# Side-chain replacements in a minibinder against a DUF4240 protein

The target is a bacterial DUF4240 domain-containing protein.

Target sequence: MDEATFWYLLAQAIELTEEKLEQKQVAEFQDLELANLKKLLSKLGEDELVGFQEIVDYLMDQAYTWPLWGAGYLIRGGLSDDEFTYFRAGLIMRGKEVYEGALSEPDSLADVPEILPCEDFLYLACETYEERSGDGAIYERYRETINLEPAGEPFDEDDETHLRETYPRLWDLYSQE

Starting binder: RRRRRIRRWSEEDKALLRELLDSDLDPEEFRRYFSRFEGNGARRLAFRLLAAYRRRRAAAARR

Folding the sequences together gives this model.
């Protein structure tokens, strides 16, 4: 599976979900989007499911950056290493344009409904395979790749001037009071 | 109201995670590593890696 096909599947899941819900209904939208995506994935062969899972790992690693972490930190009211893992999964589920915009300019997340964590997305292709095949053979063909070090420059969470100057729009939305 | 702290996985937890990613550890030995994790988040990831390991081992045993 190539990355263009990956994003097309995400776009289809989002489009199906939009027939029933608005994106501002963030929790309900994400749950139905997962269900719709699982349905789309259930039609794929083993090679495509492995490829989908490999692209998830790739996109997760690309998003493991301190600049994005700072944005997520403001949006979520704090964000540990493991919470940032699930935040990045939720970001991928918002589709290609939101994901790429956030990587290049994390303050752009001020333009979309709050990003919610989504652990279940991380395992969706492998779980879909197991349900269909009745076994875990996909794990002989797919092995997790996980980067444990964020790219970029760390930020000081206590340096509120830096946070406000770097993320002015997210600061205004999430740090008032 | 104060935001929750940034909590990086400790260097010890990251070393344990790297070992789990790179190895075919016995599930019983893996269980001993579980109590060594300082953070619940790293422990949760370790459980996921253990589950993937068990699935690979079960699939290989059927060949």
């Amino acid at each position: 599976m190539d990355e263009a096909t990956f994003w097309y599947l995400l776009a289809q899941a989002i489009e199906l979900t939009e027939e029933k819900l608005e994106q501002k209904q963030v929790a309900e939208f994400q749950d139905l989007e997962l269900a719709n995506l699982k349905k789309l994935l259930s039609k794929l062969g083993e090679d495509e499911l492995v490829g989908f899972q490999e692209i998830v790992d790739y996109l997760m690693d690309q998003a493991y950056t301190w600049p994005l972490w700072g944005a997520g930190y403001l949006i979520r009211g704090g964000l540990s290493d493991d919470e940032f893992t699930y935040f990045r999964a939720g970001l991928i589920m918002r589709g290609k344009e939101v994901y790429e915009g956030a990587l290049s300019e994390p303050d752009s997340l001020a333009d979309v409904p709050e990003i919610l964590p989504c652990e279940d997305f991380l395992y969706l292709a492998c779980e879909t395979y197991e349900e269909r095949s009745g076994d875990g053979a996909i794990y002989e063909r797919y092995r997790e790749t996980i980067n444990l070090e964020p790219a970029g420059e760390p930020f000081d969470e206590d340096d509120e001037t830096h946070l406000r100057e770097t993320y002015p729009r997210l600061w205004d939305l999430y740090s008032q009071e | 109201r104060r935001r929750r702290r940034i909590r990086r996985w400790s260097e010890e937890d990251k070393a344990l995670l790297r070992e789990l990613l790179d190895s075919d550890l016995d599930p019983e030995e893996f269980r001993r590593y579980f109590s060594r994790f300082e953070g619940n988040g790293a422990r949760r990831l370790a459980f996921r890696l253990l589950a993937a390991y068990r699935r690979r081992r079960a699939a290989a045993a059927r060949r």

All structures and binding outcomes here are computed predictions, and none comes from an experiment.

## 1. Trp9 to Phe

Binder loop residue Trp9 rests against target Asp81, Asp82 and Leu148, with a backbone hydrogen bond to Asp81. Does replacing it with Phe make the association less stable?

Result: No, predicted stability is about the same. Phe keeps these contacts, so a smaller ring seems sufficient in this pose. The starting design remains the baseline, the best design so far.

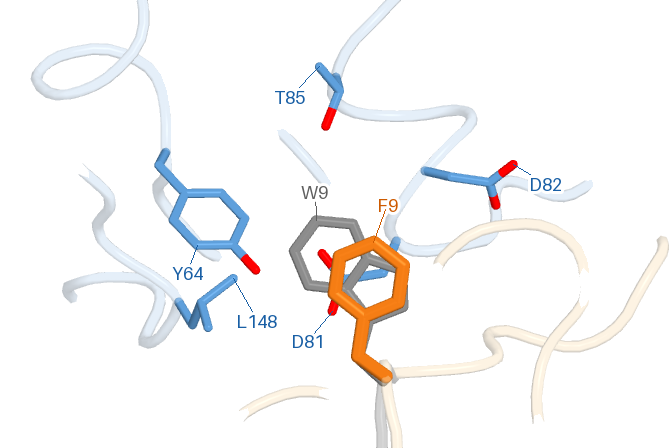
Trp9 (gray) to Phe (orange), with target Tyr64, Asp81, Asp82, Thr85 and Leu148 in blue. In every panel, a dashed line is a polar contact in that particular model; the text counts only contacts that most of the models share.

## 2. Arg8 to Lys

In the same loop, Arg8 touches target Trp66, Trp69 and Pro150, forms salt bridges with Asp81 and Glu149, and hydrogen-bonds to the Leu148 backbone. Does Lys here damage the interface?

Result: Yes, binding is predicted to suffer. No reliable pose emerges, but Lys keeps the charge, so arginine's reach and forked guanidinium group probably matter.

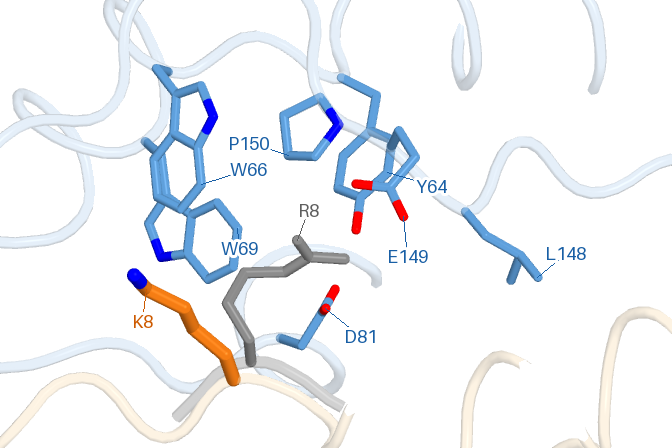
Arg8 to Lys, with target Trp66, Trp69, Asp81 and Glu149.

## 3. Arg3 to Leu and Arg5 to Leu

Binder loop residue Arg3 touches target Tyr73 and Gly77, pairs with Glu160 and hydrogen-bonds to Ser175. Binder Arg5 forms salt bridges with target Glu157 and Asp158. How does Leu at both positions affect binding?

Result: Very unfavourably: predicted binding is far worse, and the mutant cannot be placed with confidence. Lost charge pairing is a plausible cause, though neither replacement can be singled out.

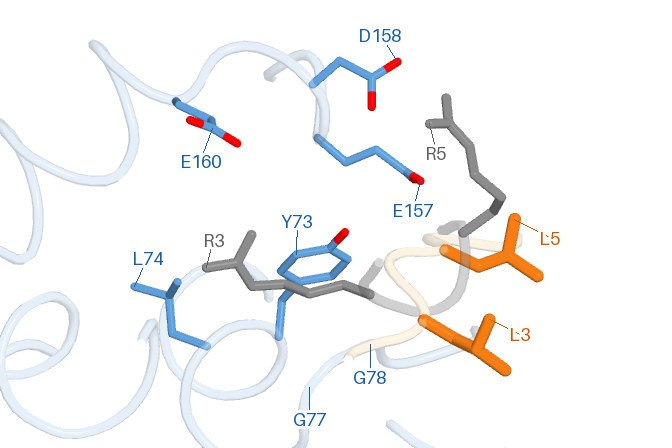
Arg3 and Arg5 to Leu, with target Tyr73, Glu157, Asp158 and Glu160.

## 4. Gly41 to Asn and Arg44 to Tyr

Gly41, in the loop before the binder's third helix, grazes target Asp82. Arg44, on that helix, touches target Tyr86 and pairs with Glu119. Do Asn41 and Tyr44 together raise, lower or preserve binding?

Result: They raise predicted binding greatly, and this mutant becomes the baseline. The pose shifts: Tyr44 hydrogen-bonds to target Asp57 and lies against Met60, Thr85 and Leu122. Target Asp82 gains hydrogen bonds from binder Trp9 and the Asn41 and Ala42 backbones, while binder Arg43 takes over the Glu119 salt bridge. Tyrosine plausibly suits this nonpolar patch with an acidic edge, but the gain belongs to the pair.

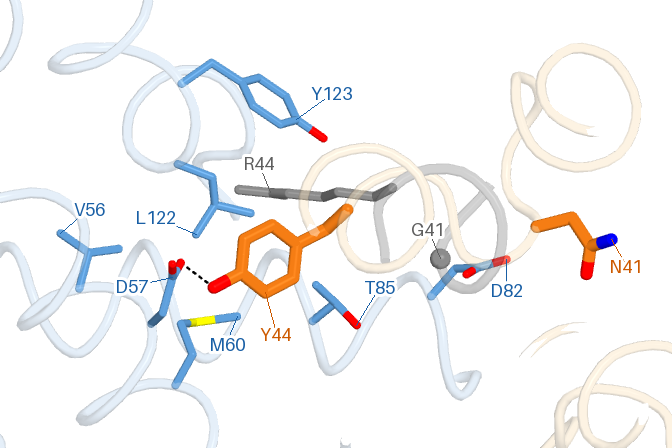
Gly41 to Asn and Arg44 to Tyr, the old binder overlaid on the new pose, with target Asp57, Met60, Asp82 and Leu122.

## 5. Arg54 to Leu

Arg54, on the binder's third helix, only brushes target Glu130 and Gly136. Does Leu here destabilise the complex?

Result: Yes, the modelled complex is far less stable. Leu54 meets target Tyr139, and some packing is gained elsewhere, so the contacts do not explain the loss.

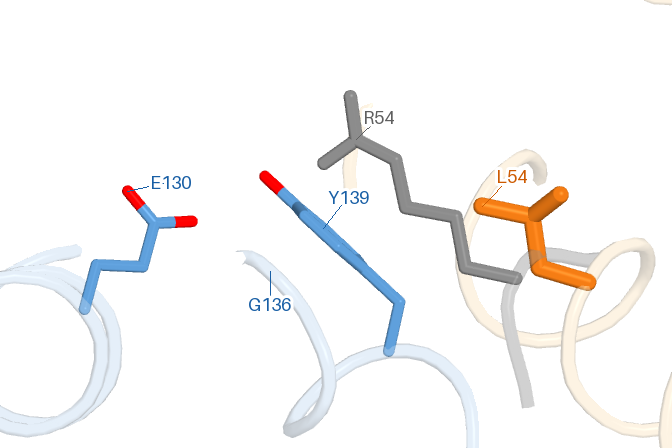
Arg54 to Leu, with target Glu130, Gly136 and Tyr139.

## 6. Tyr44 to Trp

Binder Tyr44 hydrogen-bonds to target Asp57 and sits against Met60, Thr85 and Leu122. Does Trp harm this interface?

Result: Yes, binding is expected to suffer badly. Trp keeps Thr85 and Leu122 and adds packing and a backbone hydrogen bond with target Tyr123, but loses Asp57 and Met60. Binder Arg48 also loses its salt bridge to target Asp61. The larger ring, with no hydroxyl, seems to fit differently and disturb its neighbours.

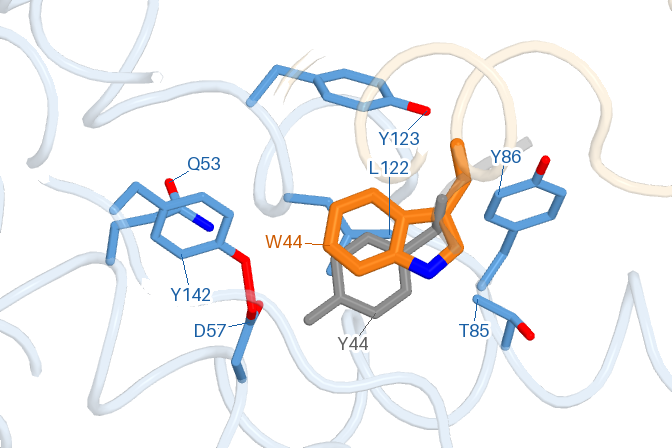
Tyr44 to Trp, with target Asp57, Thr85, Leu122 and Tyr123.

## 7. Arg48 to Lys

On the binder's third helix, Arg48 touches target Asp57 and Ile146 and pairs with Asp61, close to the like charges of Arg141 and Arg143. What effect does Lys have?

Result: A very unfavourable one on predicted binding. Lys lies along target Glu144, Thr145 and Ile146 and hydrogen-bonds to the Thr145 backbone, while binder Tyr44 loses target Met60. The Asp61 salt bridge is gone, perhaps because Lys is too short.

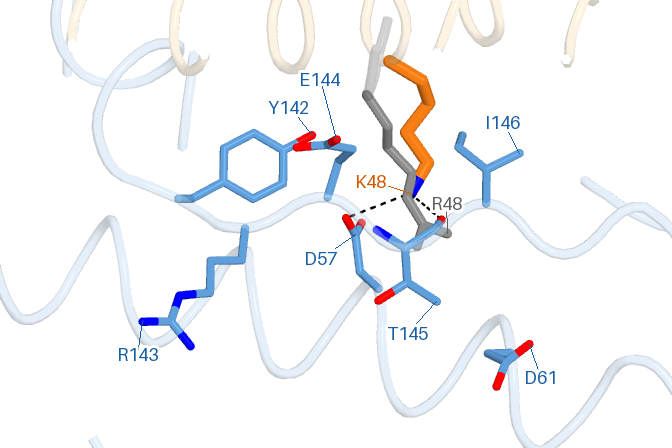
Arg48 to Lys, with target Asp57, Asp61, Glu144, Thr145 and Ile146.

## 8. Arg5 to Phe and Tyr44 to Phe

Binder Arg5 pairs with target Glu157 and Asp158, and binder Tyr44 hydrogen-bonds to target Asp57 beside Met60 and Leu122. Does Phe at both positions raise, lower or preserve binding?

Result: It lowers predicted binding sharply, leaving no dependable pose. Phe offers neither a charge nor a hydroxyl to these acidic partners, and either loss could be responsible.

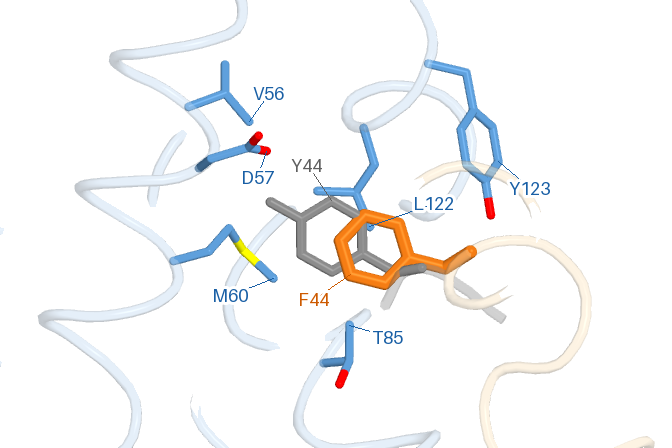
Tyr44 to Phe, with target Asp57, Met60, Thr85 and Leu122.

## 9. Arg8 to Val

Binder Arg8 still lies against target Trp66 and Trp69, pairs with Asp81 and Glu149, and bonds to the Leu148 backbone. Does Val make the association less stable?

Result: Yes, computed stability falls steeply. Val touches the tryptophans but makes none of the polar contacts. Backbone hydrogen bonds also vanish from binder Arg4 to target Gly77, and from binder Arg7 and Trp9 to target Asp81, suggesting that Arg8 anchors the surrounding loop.

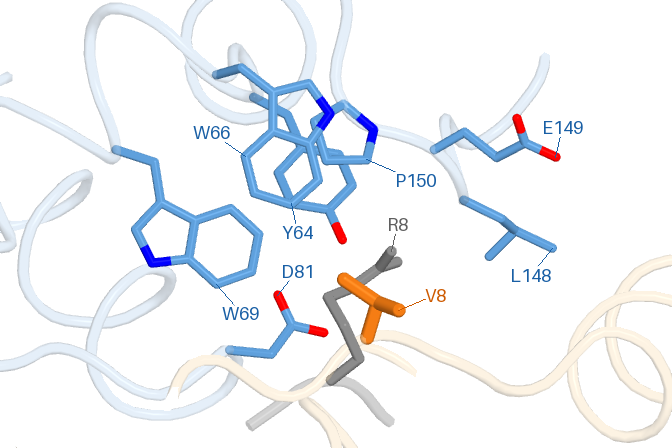
Arg8 to Val, with target Trp66, Trp69, Asp81 and Glu149.

## 10. Arg7 to Leu

Binder loop residue Arg7 hydrogen-bonds to target Asp81, backbone to backbone. Does Leu here damage the interface?

Result: No, binding is predicted to hold. The bond persists, presumably because it does not involve the side chain. The baseline keeps Arg7.

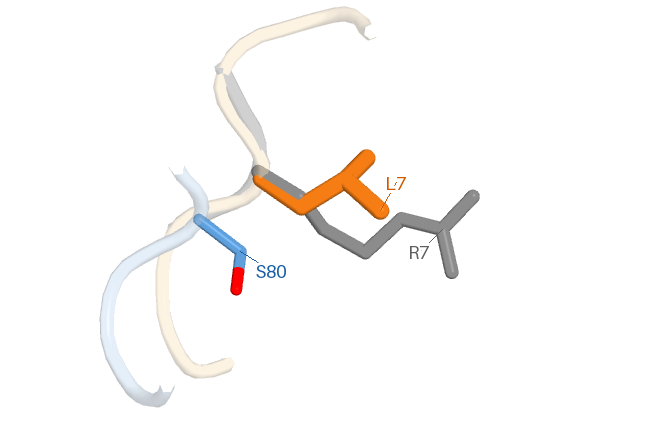
Arg7 to Leu, with target Ser80.

## 11. Arg43 to Gly

Arg43, at the start of the binder's third helix, forms a salt bridge with target Glu119. How does Gly affect binding?

Result: Unfavourably: predicted binding is far weaker, and the pose is uncertain. Gly cannot form the salt bridge and tends to loosen helices, and both effects may contribute.

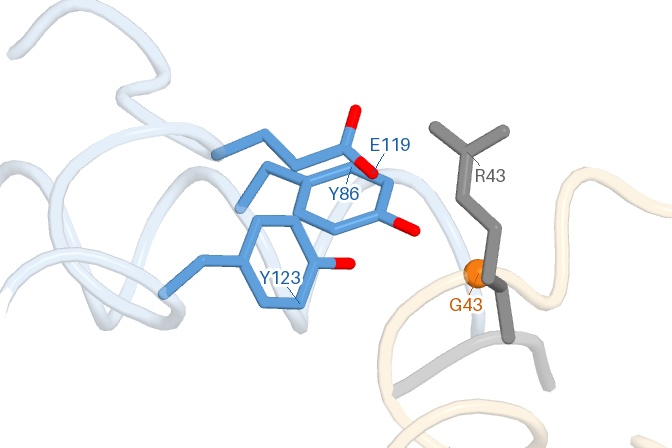
Arg43 to Gly, with target Tyr86, Glu119 and Tyr123.

## 12. Ala51 to Arg

Ala51, on the binder's third helix, touches target Tyr139. Does Arg raise, lower or preserve binding?

Result: It raises predicted binding, and this mutant becomes the baseline. Arg51 still meets Tyr139, perhaps covering more of its ring. Binder Asn40 gains a hydrogen bond to target Tyr86, binder Arg48 bonds to the target's Thr145 backbone, and binder Ala52 meets target Glu144. These gains apparently outweigh the lost backbone bond from binder Asn41 to target Asp82.

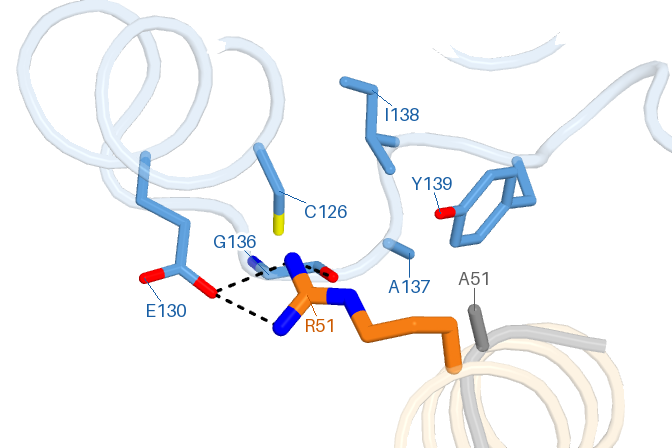
Ala51 to Arg, with target Cys126, Glu130, Gly136 and Tyr139.

## 13. Trp9 to Phe and Ser35 to Glu

Binder Trp9 touches target Asp81, Asp82 and Leu148, and now also hydrogen-bonds to Asp82. Ser35, on the binder's second helix, has no lasting target contact. Do Phe9 and Glu35 destabilise the complex?

Result: Yes, predicted stability drops. Phe loses Leu148 and the Asp82 hydrogen bond, and binder Asn40 loses its bond to target Tyr86. The indole NH may matter in this pose as it did not in mutant 1, or the acidic target may disfavour the added Glu.

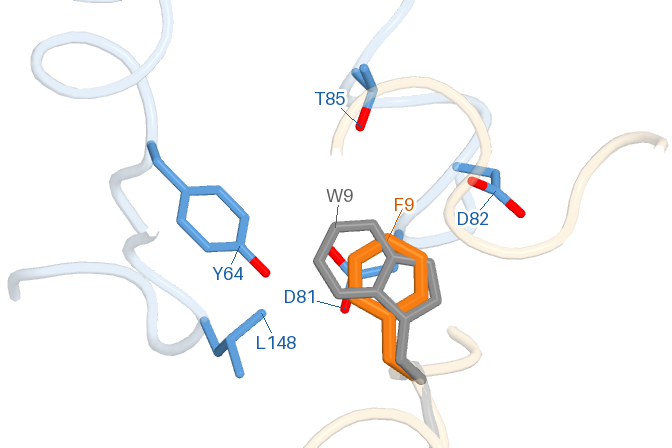
Trp9 to Phe, with target Asp81, Asp82 and Leu148.

## 14. Trp9 to Lys

Binder Trp9 contacts both the target's acidic Asp81 and Asp82 and its nonpolar Leu148. Does Lys harm the interface?

Result: Yes, binding is expected to suffer greatly. Lys forms salt bridges with both aspartates but loses Leu148. Hydrogen bonds from binder Asn40 to target Tyr86 and binder Ala42 to target Asp82 also disappear. Charge pairing seems a poor substitute for the ring's packing.

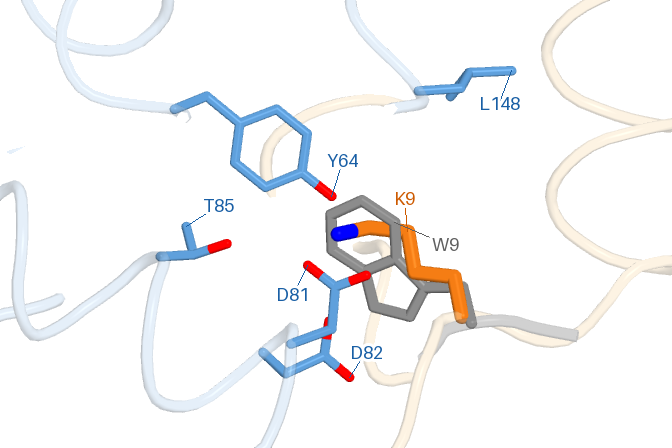
Trp9 to Lys, with target Asp81, Asp82 and Leu148.

## 15. Ile6 to Leu

Binder loop residue Ile6 nestles among target Trp69, Tyr73, Phe155 and Glu157, its backbone bonded to Glu157. What effect does Leu have?

Result: A neutral one: predicted binding is essentially unaltered. Leu keeps Trp69, Phe155 and the backbone bond, and touches target Trp66 instead of Tyr73. This aromatic pocket appears to accept either shape. The baseline keeps Ile6.

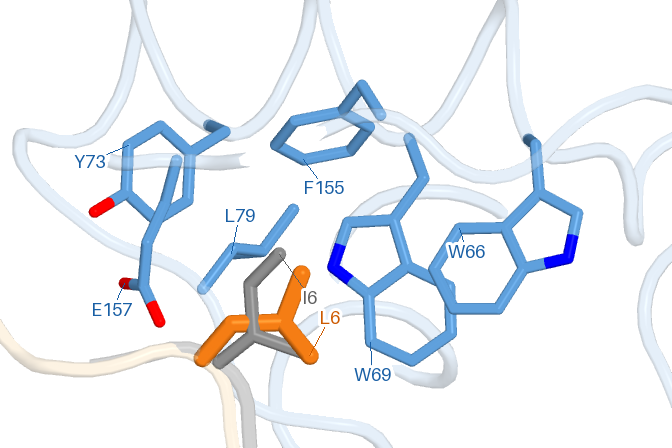
Ile6 to Leu, with target Trp66, Trp69, Tyr73 and Phe155.

## 16. Arg5 to Lys

Binder Arg5 lies against target Glu157 and pairs with both it and Asp158. Does Lys raise, lower or preserve binding?

Result: It preserves predicted binding. Lys still touches Glu157 and pairs with Asp158, although binder Arg3 and Asn40 lose their links to target Glu160 and Tyr86, respectively. A positive charge seems to be enough here. The baseline keeps Arg5.

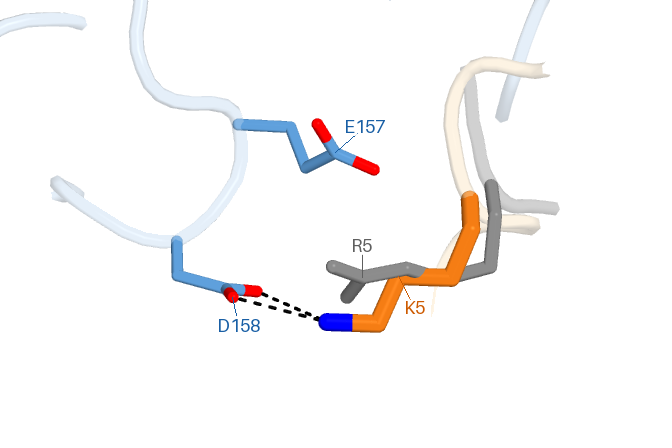
Arg5 to Lys, with target Glu157 and Asp158.

## 17. Trp9 to Phe and Ala59 to Glu

Binder Trp9 engages target Asp81, Asp82 and Leu148, whereas Ala59, late in the binder's third helix, has no consistent partner. Do Phe9 and Glu59 make the association less stable?

Result: Yes, it is predicted to be far less stable. Phe again loses Leu148 and the Asp82 hydrogen bond, and Glu59 finds no steady partner. The contacts do not explain why this fares worse than mutant 13, though long-range repulsion from the acidic target is possible.

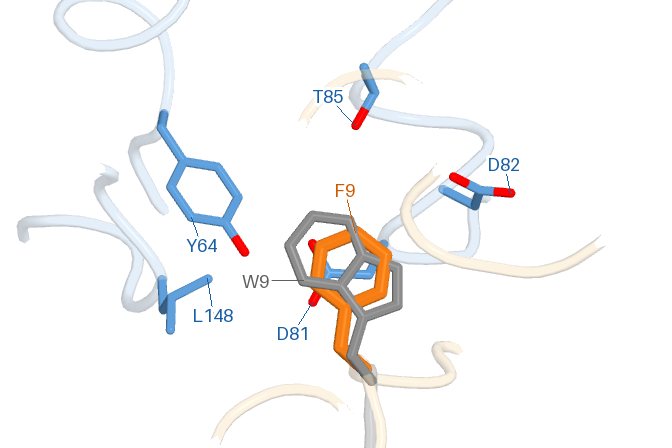
Trp9 to Phe, with target Tyr64, Asp81, Asp82 and Leu148.

## 18. Ile6 to Leu and Asn41 to Gly

Binder Ile6 sits among target Trp69, Tyr73 and Phe155, while binder Asn41 now only skims target Asp82. Do Leu6 and Gly41 damage the interface?

Result: Yes, modelled binding suffers severely. Leu6 sits as in mutant 15, and Gly41 grazes target Asp82, Thr85 and Tyr86. Binder Asn40 and Ala42 lose their hydrogen bonds to the target. Since Leu6 alone is neutral, Gly41 is the likely cause, perhaps by making its loop too flexible.

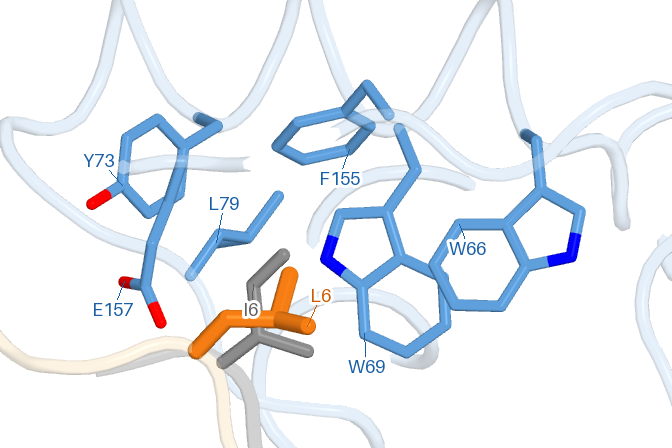
Ile6 to Leu, with target Trp66, Trp69, Phe155 and Glu157.

## 19. Arg5 to Lys and Arg8 to Phe

Binder Arg5 pairs with target Glu157 and Asp158. Binder Arg8 pairs with target Asp81 and Glu149 beside Trp66, Trp69 and Pro150. How do Lys5 and Phe8 affect binding?

Result: Very unfavourably: predicted binding is far worse, with no trustworthy pose. Lys5 alone is tolerated, which points to Phe8. Its ring might suit the tryptophans but cannot supply the salt bridges.

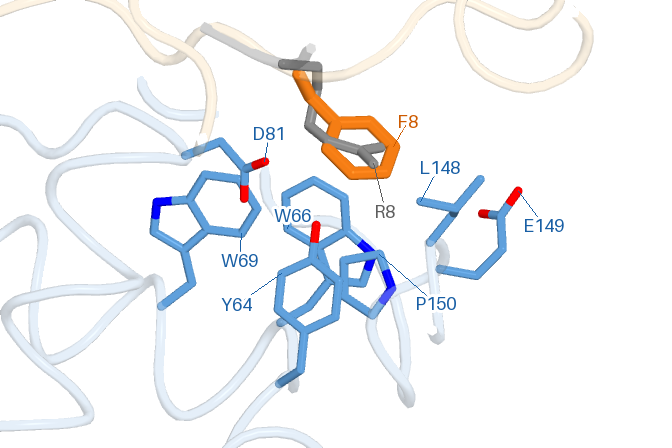
Arg8 to Phe, with target Trp66, Trp69, Asp81 and Glu149.

## What this target wants from a binder

The best design is mutant 12, which carries Gly41 to Asn, Arg44 to Tyr and Ala51 to Arg. It is predicted to bind far better than the start, with a confidently modelled interface.

Final binder: RRRRRIRRWSEEDKALLRELLDSDLDPEEFRRYFSRFEGNNARYLAFRLLRAYRRRRAAAARR

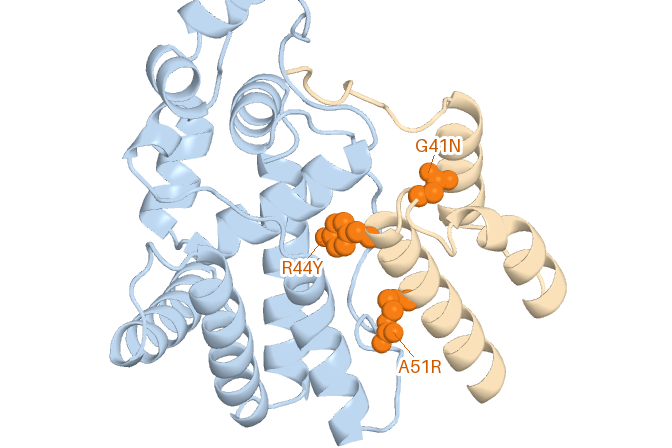
The final complex, with the target pale blue, the binder pale orange and side chains that differ from the start as orange spheres.

In the binder's opening loop, the predictions favour positive charge facing the target's acidic residues, alongside nonpolar packing. Arg8 does better than every alternative tried, and position 9 prefers an aromatic ring, with Trp the safest choice. Position 5 accepts Arg or Lys, position 6 takes Ile or Leu in the target's aromatic pocket, and position 7, which bonds through its backbone, tolerates Leu.

In and just before the binder's third helix, they favour Asn41, Arg43 facing target Glu119, Tyr44 reaching target Asp57 and Met60, Arg48 paired with target Asp61, and Arg51 against target Tyr139. Arg54 is worth keeping despite its sparse contacts.

The predictions argue against Gly at binder positions 41 or 43, Trp at 44, Leu at 54, and Lys at 8, 9 or 48. Removing the charge at 3 or 5, or adding Glu at 35 or 59, also looks risky, though these replacements appear only in combinations.